Interviewer: The target is an MPN domain-containing protein from Sphingomonas: MTAALKERVSDRQSIHDWKTLADYLRCVIGHSTAEHFRVLYMDSGNKLIADETLAIGTYDSVEVFPREVLSKALLCGAAAIVLAHNHPSGNAEPSIADVRMTRRIMALAKELNIDVHDHIIVTRQGQSSLRTLGLMRP

The starting nanobody is: QLQLVESGGGLVQAGGSLRLSCTASGSVEDMGWFRQGPGKEREFVAYITREDGETYYADSVKGRFTISRDNAKNTLYLQMNSLKSEDTAVYYCAANVSPDSIDDVWGKGTRVTVSS

The two are predicted to dock like this:
């Protein structure tokens, strides 16, 4: 698991591991009653260069398009990304749709030489990592 | 409305085998199995892609369970070998119905009980 991130300008901190990254994501989207899809864009040194909410859905759904994720990565010059979203239900297990969308993003990112480090699902009190679950192998 | 119907659950002794089936009423994309044990949250078991038939397993079932699918019959299978008491759960079939959807369709589940 890789989670080396820097904080934003005035409250910046380095995120060095998966737990720190998951705690950050749970803080920013873990309590939302709607699904938020968020992408962390990083340079080749794993420094955070953009942190974007790309979609906000309803309680049980949000649509995410791989081309939108990766067009933003190209525009900001990202070498790597971390995907994240919350489950308002409180269950951090990925859905089939979550896995499929992640794999579609990974396939496109590979052609663009952009690493997808992880997809982290957060809830109010928990989290899961698709990479740790073995759902991101090429 | 798309429907998923599981079958094949039952009572089996530890060390035994069982095969689950799930039939979709129409064409689906990727599919998977989840389970919910007594007093536990639902957890991932296995996943299979439509396109290439690539398979993924939770660590707890690797080497014992095999997921497969028959796209012509819209049917998903789970072969469960070397069953343990901790495999006791309600097993759910789930499927993604469109390329861009983030919602799954779920079956109602089939109960598996592994006795010692």
């Amino acid at each position: 698991m890789t989670a080396a991130l820097k904080e934003r300008v005035s409250d910046r901190q380095s995120i060095h591991d998966w737990k720190t990254l998951a705690d950050y994501l749970r803080c920013v989207i873990g309590h939302s009653t709607a699904e938020h899809f968020r992408v962390l864009y990083m340079d080749s040194g794993n420094k955070l260069i953009a942190d974007e909410t790309l979609a906000i859905g309803t309680y049980d759904s949000v649509e995410v398009f791989p081309r939108e994720v990766l067009s933003k990565a190209l525009l900001c010059g990202a070498a790597a990304i971390v995907l994240a979203h919350n489950h308002p239900s409180g269950n951090a297990e990925p859905s089939i749709a979550d896995v499929r969308m992640t794999r579609r993003i990974m396939a496109l990112a590979k052609e663009l030489n952009i690493d997808v480090h992880d997809h982290i699902i957060v809830t109010r009190q928990g989290q899961s990592s698709l990479r740790t679950l073995g759902l991101m192998r090429p | 409305q798309l429907q998923l119907v599981e079958s094949g659950g039952g009572l089996v002794q530890a060390g035994g085998s069982l095969r689950l089936s799930c039939t979709a009423s129409g064409s689906v994309e990727d599919m998977g199995w989840f389970r919910q044990g007594p007093g536990k949250e639902r957890e991932f078991v296995a996943y299979i892609t439509r396109e290439d038939g690539e398979t993924y397993y939770a660590d707890s079932v690797k080497g014992r369970f095999t997921i497969s699918r028959d796209n012509a019959k819209n049917t998903l299978y789970l072969q469960m070998n070397s069953l343990k008491s901790e495999d006791t759960a309600v097993y759910y079939c789930a499927a993604n119905v469109s390329p861009d959807s983030i919602d799954d369709v779920w079956g109602k589940g089939t109960r598996v009980t592994v006795s010692s």

Designer: All structures and outcomes here are computed predictions, with no experimental confirmation.

Interviewer: The binder's Ala94 just grazes target Ile96. What does Ala94→Tyr do to the interaction?

Designer: It is predicted to loosen it greatly. No reliable binding pose emerges, perhaps because a ring cannot fit where a methyl group sits.

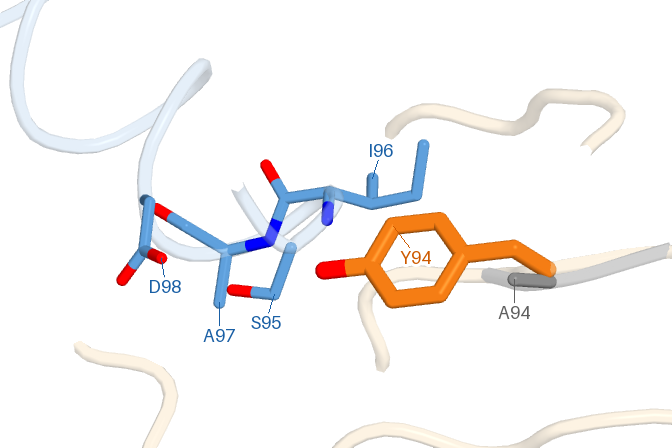
Ala94→Tyr is overlaid on the baseline pose near target Ser95 and Ile96, with the old side chain gray, the new one orange and target residues blue. Dashes in these pictures mark polar contacts in a single prediction; the discussion ignores those that don't recur across predictions.

Interviewer: Binder Gly32 brushes target Ile96, and binder Ile102 rests against target Ser61 and Val62. Does Gly32→Leu/Ile102→Trp undermine what the baseline does well?

Designer: Yes, severely, in the prediction. The nanobody has no dependable placement. Crowding is plausible, but either enlarged side chain could be responsible.

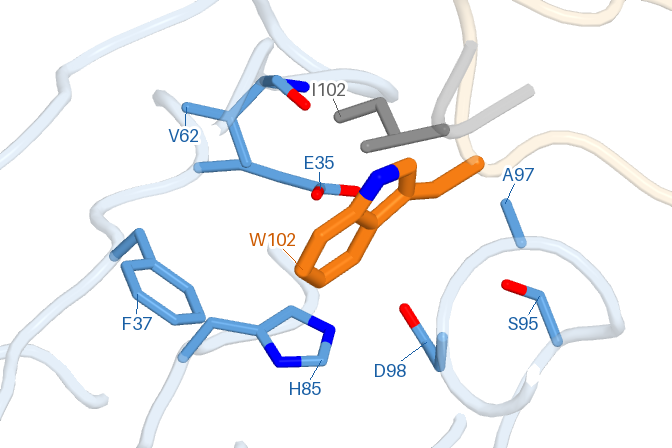
Ile102→Trp is shown with target Phe37, Val62 and His85.

Interviewer: Binder Asp104 touches target Ser95 and Ile96 and hydrogen-bonds to the target backbone at Ile96 and Ala97. With Asp104→Thr, is binding predicted to drop?

Designer: Yes, it is predicted to drop sharply, leaving the pose uncertain. Threonine probably cannot reproduce the carboxylate's hold on the backbone at the start of that helix.

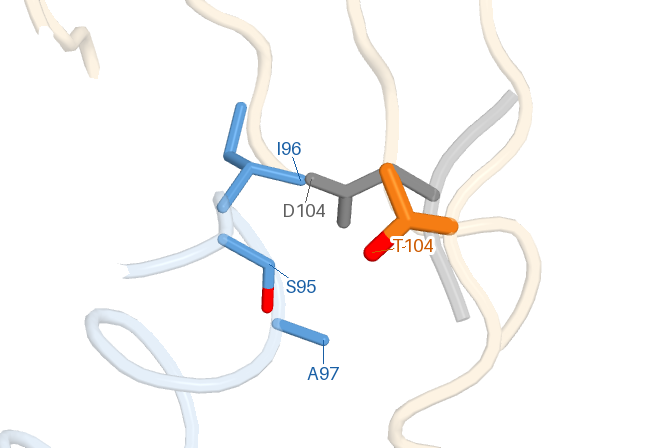
Asp104→Thr is shown with target Ser95, Ile96 and Ala97.

Interviewer: Binder Asp30 lies against target Arg100 in a salt bridge. What does Asp30→Ser do?

Designer: The modelled interaction becomes much looser, with no trustworthy pose. A neutral serine cannot keep the charge pairing, which may explain the loss.

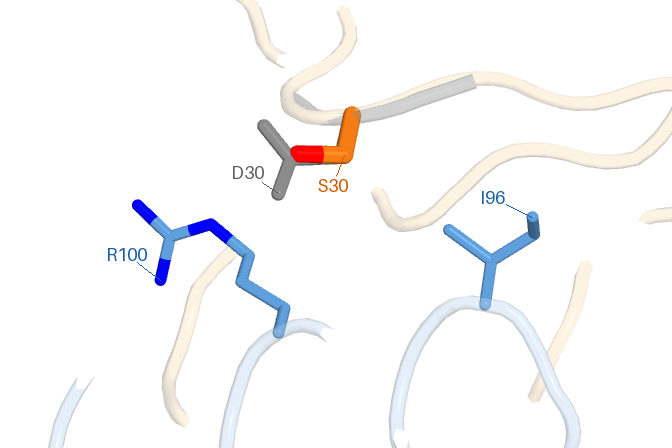
Asp30→Ser is overlaid on the baseline pose near target Ile96 and Arg100.

Interviewer: Binder Glu29 also forms a salt bridge with target Arg100, while binder Ile102 meets target Ser61 and Val62. Does Glu29→Tyr/Ile102→Leu undermine the baseline?

Designer: No, it is predicted to build on it, and becomes the new baseline. Tyr29 leans on Arg100 without the salt bridge. Leu102 nestles among target Phe37, Val62, Val64, His85 and Met101. Backbone hydrogen bonds now join Leu102 to Val62 and binder Asp100 to Val64. Leucine's different branching may seat this loop better, though neither change is tested alone.

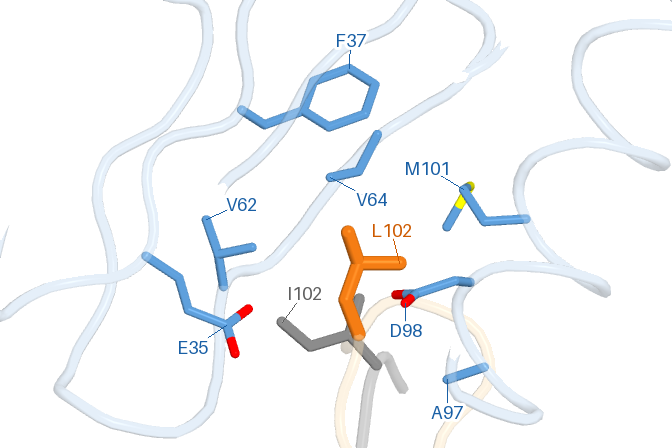
Ile102→Leu is shown with target Phe37, Val62, Val64 and Met101.

Interviewer: Binder Tyr47 sits against target Ile96 and Val99. Suppose Tyr47→Trp is introduced. Is binding expected to fall?

Designer: Yes, it is expected to fall steeply, and the docking becomes unreliable. The larger ring system may not fit this hydrophobic surface.

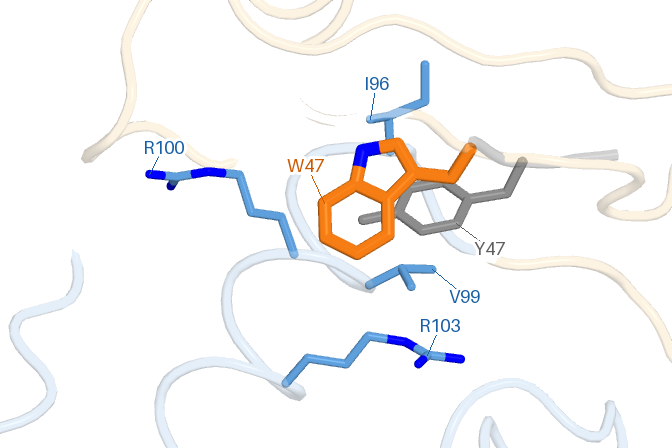
Tyr47→Trp is shown with target Ile96, Val99, Arg100 and Arg103.

Interviewer: Binder Asp30 pairs with target Arg100. Binder Asp100 pairs with target Arg104, touches Phe65 and bonds to Val64's backbone. What does Asp30→Asn/Asp100→Ser do?

Designer: It greatly loosens the predicted interaction, and no convincing pose remains. Removing negative charges opposite arginines is the likely cause, although their shares cannot be separated.

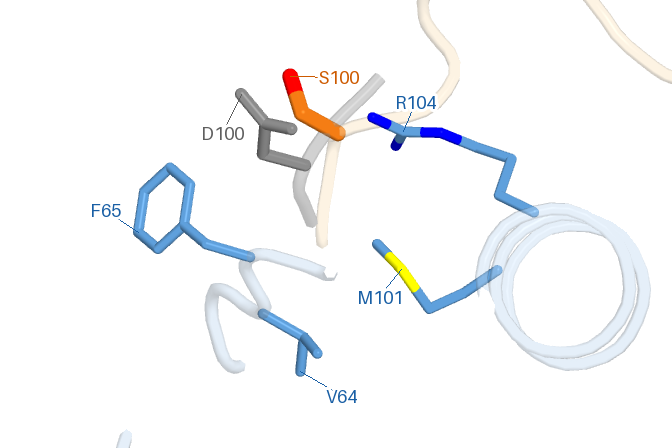
Asp100→Ser is overlaid on the baseline pose near target Val64, Phe65 and Arg104.

Interviewer: Binder Tyr29 rests on target Arg100. Binder Asp103 touches target Ser61, close to the target's similarly charged Asp60. Does Tyr29→Asp/Asp103→His undermine the baseline?

Designer: No, it is predicted to keep pace, and the baseline stays. Asp29 makes a salt bridge with Arg100, while His103 keeps the Ser61 contact and hydrogen-bonds to Asp60's backbone. The changes may each matter little, or may offset each other.

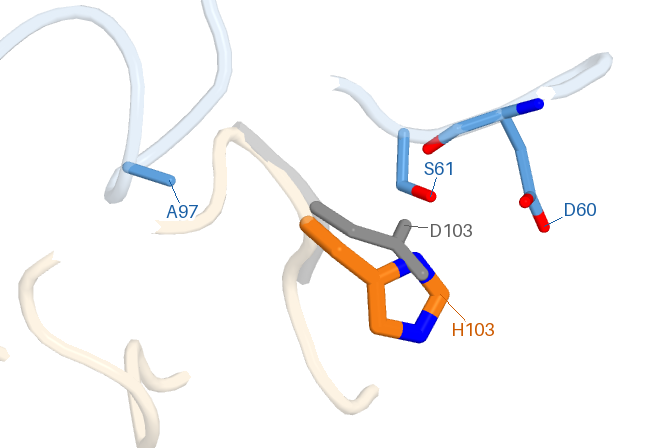
Asp103→His is shown with target Asp60, Ser61 and Ala97.

Interviewer: Take that same binder Asp103, beside target Asp60 and Ser61. With Asp103→Tyr, is binding predicted to drop?

Designer: Yes, the predicted drop is large, with no credible placement. The charge repulsion would be gone, but tyrosine is probably too bulky here.

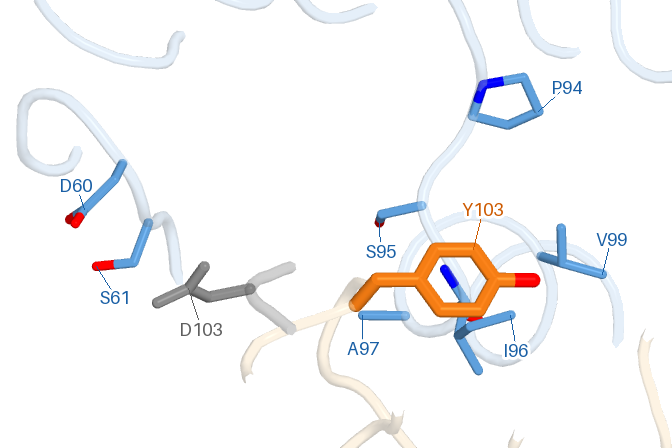
Asp103→Tyr is overlaid on the baseline pose near target Asp60, Ser61 and Ala97.

Interviewer: And what does Asp103→Ser do at that spot?

Designer: It tightens the modelled interaction and joins the baseline. Ser103 still touches target Ser61, and binder Tyr56 gains contact with target Arg137. Serine likely relieves the repulsion from target Asp60 without adding bulk.

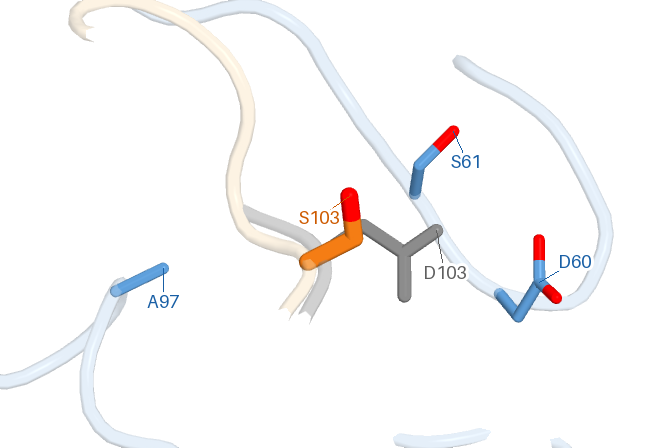
Asp103→Ser is shown with target Asp60, Ser61 and Ala97.

Interviewer: Binder Thr49 only skims target Arg103. Does Thr49→Ala undermine the baseline?

Designer: No, it builds on it in the prediction, and is carried forward. Ala49 itself scarcely reaches Arg103, but binder Asp52 gains a salt bridge to that arginine, and binder Tyr56 meets target Val99. The smaller side chain may let its neighbours settle closer.

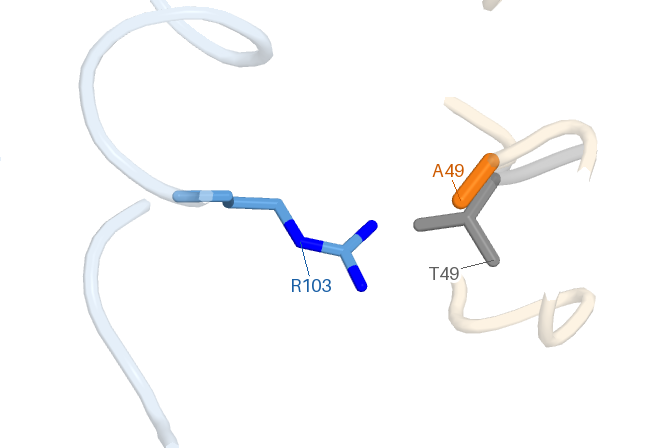
Thr49→Ala is shown with target Arg103.

Interviewer: Binder Glu54 has a salt bridge to target Arg103. Assuming Glu54→Tyr, is binding predicted to drop?

Designer: No, it is predicted to stay level, so Glu54 remains. Tyr54 lies against target Arg103 and Pro138 and hydrogen-bonds to the latter's backbone. Binder Tyr56 gains a hydrogen bond to target Leu135, while binder Thr55 loses its bond to target Arg137. Gains and losses seem to balance.

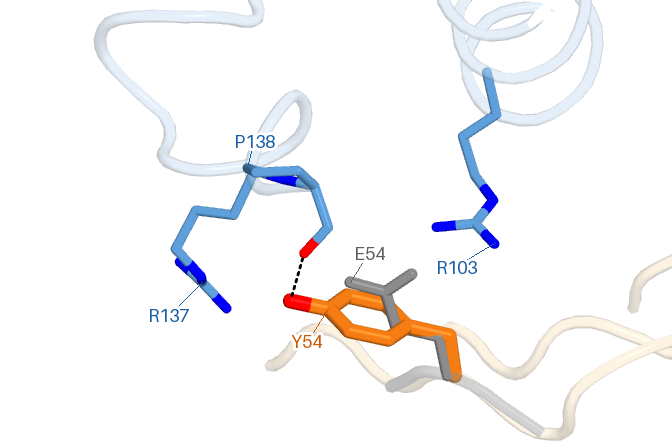
Glu54→Tyr is shown with target Arg103, Arg137 and Pro138.

Interviewer: Binder Ala49 grazes target Arg103, and binder Asp104 holds the target backbone at Ile96 and Ala97. What does Ala49→Ser/Asp104→Glu do?

Designer: The computed interaction is far looser. Yet Ser49 hydrogen-bonds to Arg103, and Glu104 keeps the aspartate's contacts. The contacts do not explain this result, and neither change can be singled out.

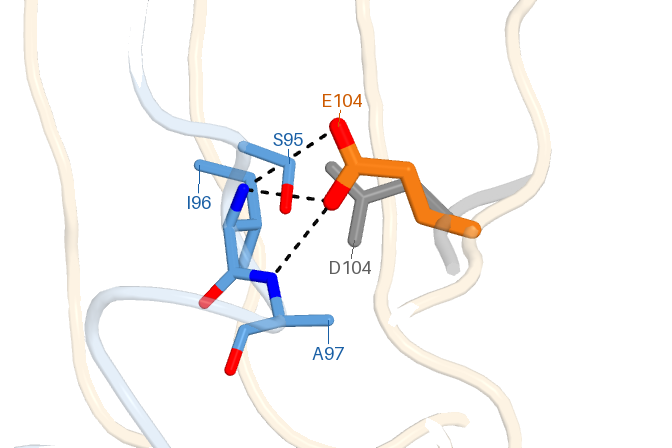
Asp104→Glu is shown with target Ser95, Ile96 and Ala97.

Interviewer: Binder Glu54 pairs with target Arg103, and binder Pro99's backbone hydrogen-bonds to target Arg104. Does Glu54→Ser/Pro99→Ser undermine the baseline?

Designer: No, it is expected to keep pace, and the baseline stands. Ser54 hydrogen-bonds to Arg103, and Ser99 adds a side-chain hydrogen bond to Arg104 while keeping the backbone link. These may compensate for the missing salt bridge.

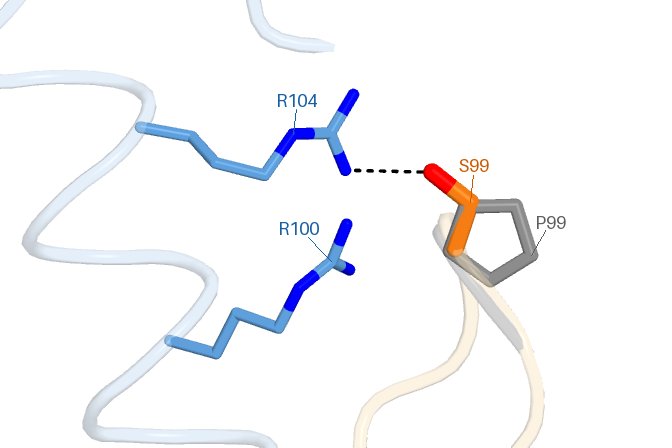
Pro99→Ser is shown with target Arg100 and Arg104.

Interviewer: Starting from those same contacts with target Arg103 and Arg104, assume Glu54→Tyr/Pro99→Glu. Is binding predicted to drop?

Designer: No, it is predicted to hold steady, and neither change is kept. Tyr54 again meets target Arg103 and Pro138, and Glu99 forms salt bridges with target Arg100 and Arg104. Perhaps these add little because both arginines already have acidic partners.

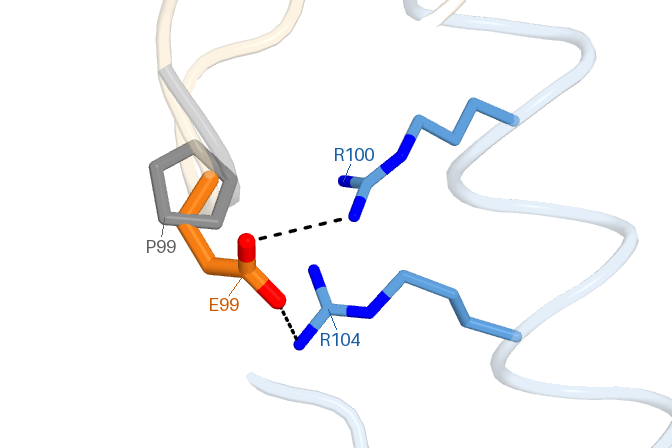
Pro99→Glu is shown with target Arg100 and Arg104.

Interviewer: Which variant ranks best overall?

Designer: The one carrying Glu29→Tyr/Thr49→Ala/Ile102→Leu/Asp103→Ser. It ranks far above the start, with a confidently predicted interface. Its sequence is: QLQLVESGGGLVQAGGSLRLSCTASGSVYDMGWFRQGPGKEREFVAYIAREDGETYYADSVKGRFTISRDNAKNTLYLQMNSLKSEDTAVYYCAANVSPDSLSDVWGKGTRVTVSS

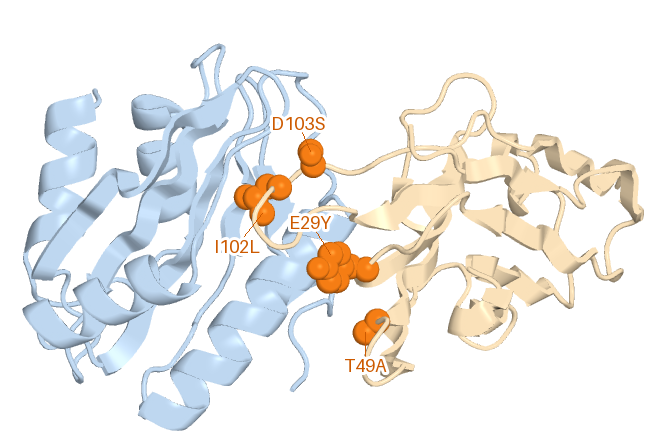
The final complex is shown with the target pale blue, the binder pale orange and side chains that differ from the start as orange spheres.

Interviewer: What does this target want from a binder?

Designer: The predictions favor acidic residues facing the target's helical arginines: binder Asp30 at Arg100 and, less directly supported, binder Asp100 at Arg104 and Asp52 at Arg103. They also favor binder Asp104 against the backbone where that helix begins, and binder Tyr47 over target Ile96 and Val99. Leucine appears to suit binder position 102, among target Val62, Val64 and Met101.

Small, neutral side chains fare best at binder positions 49 and 103, alanine and serine respectively. Binder position 54 tolerates variety, as 29 and 99 seem to in paired changes. The predictions argue against removing the carboxylate at binder position 30 or 104, and against larger rings where space looks limited: tyrosine at 94 or 103, or tryptophan at 47.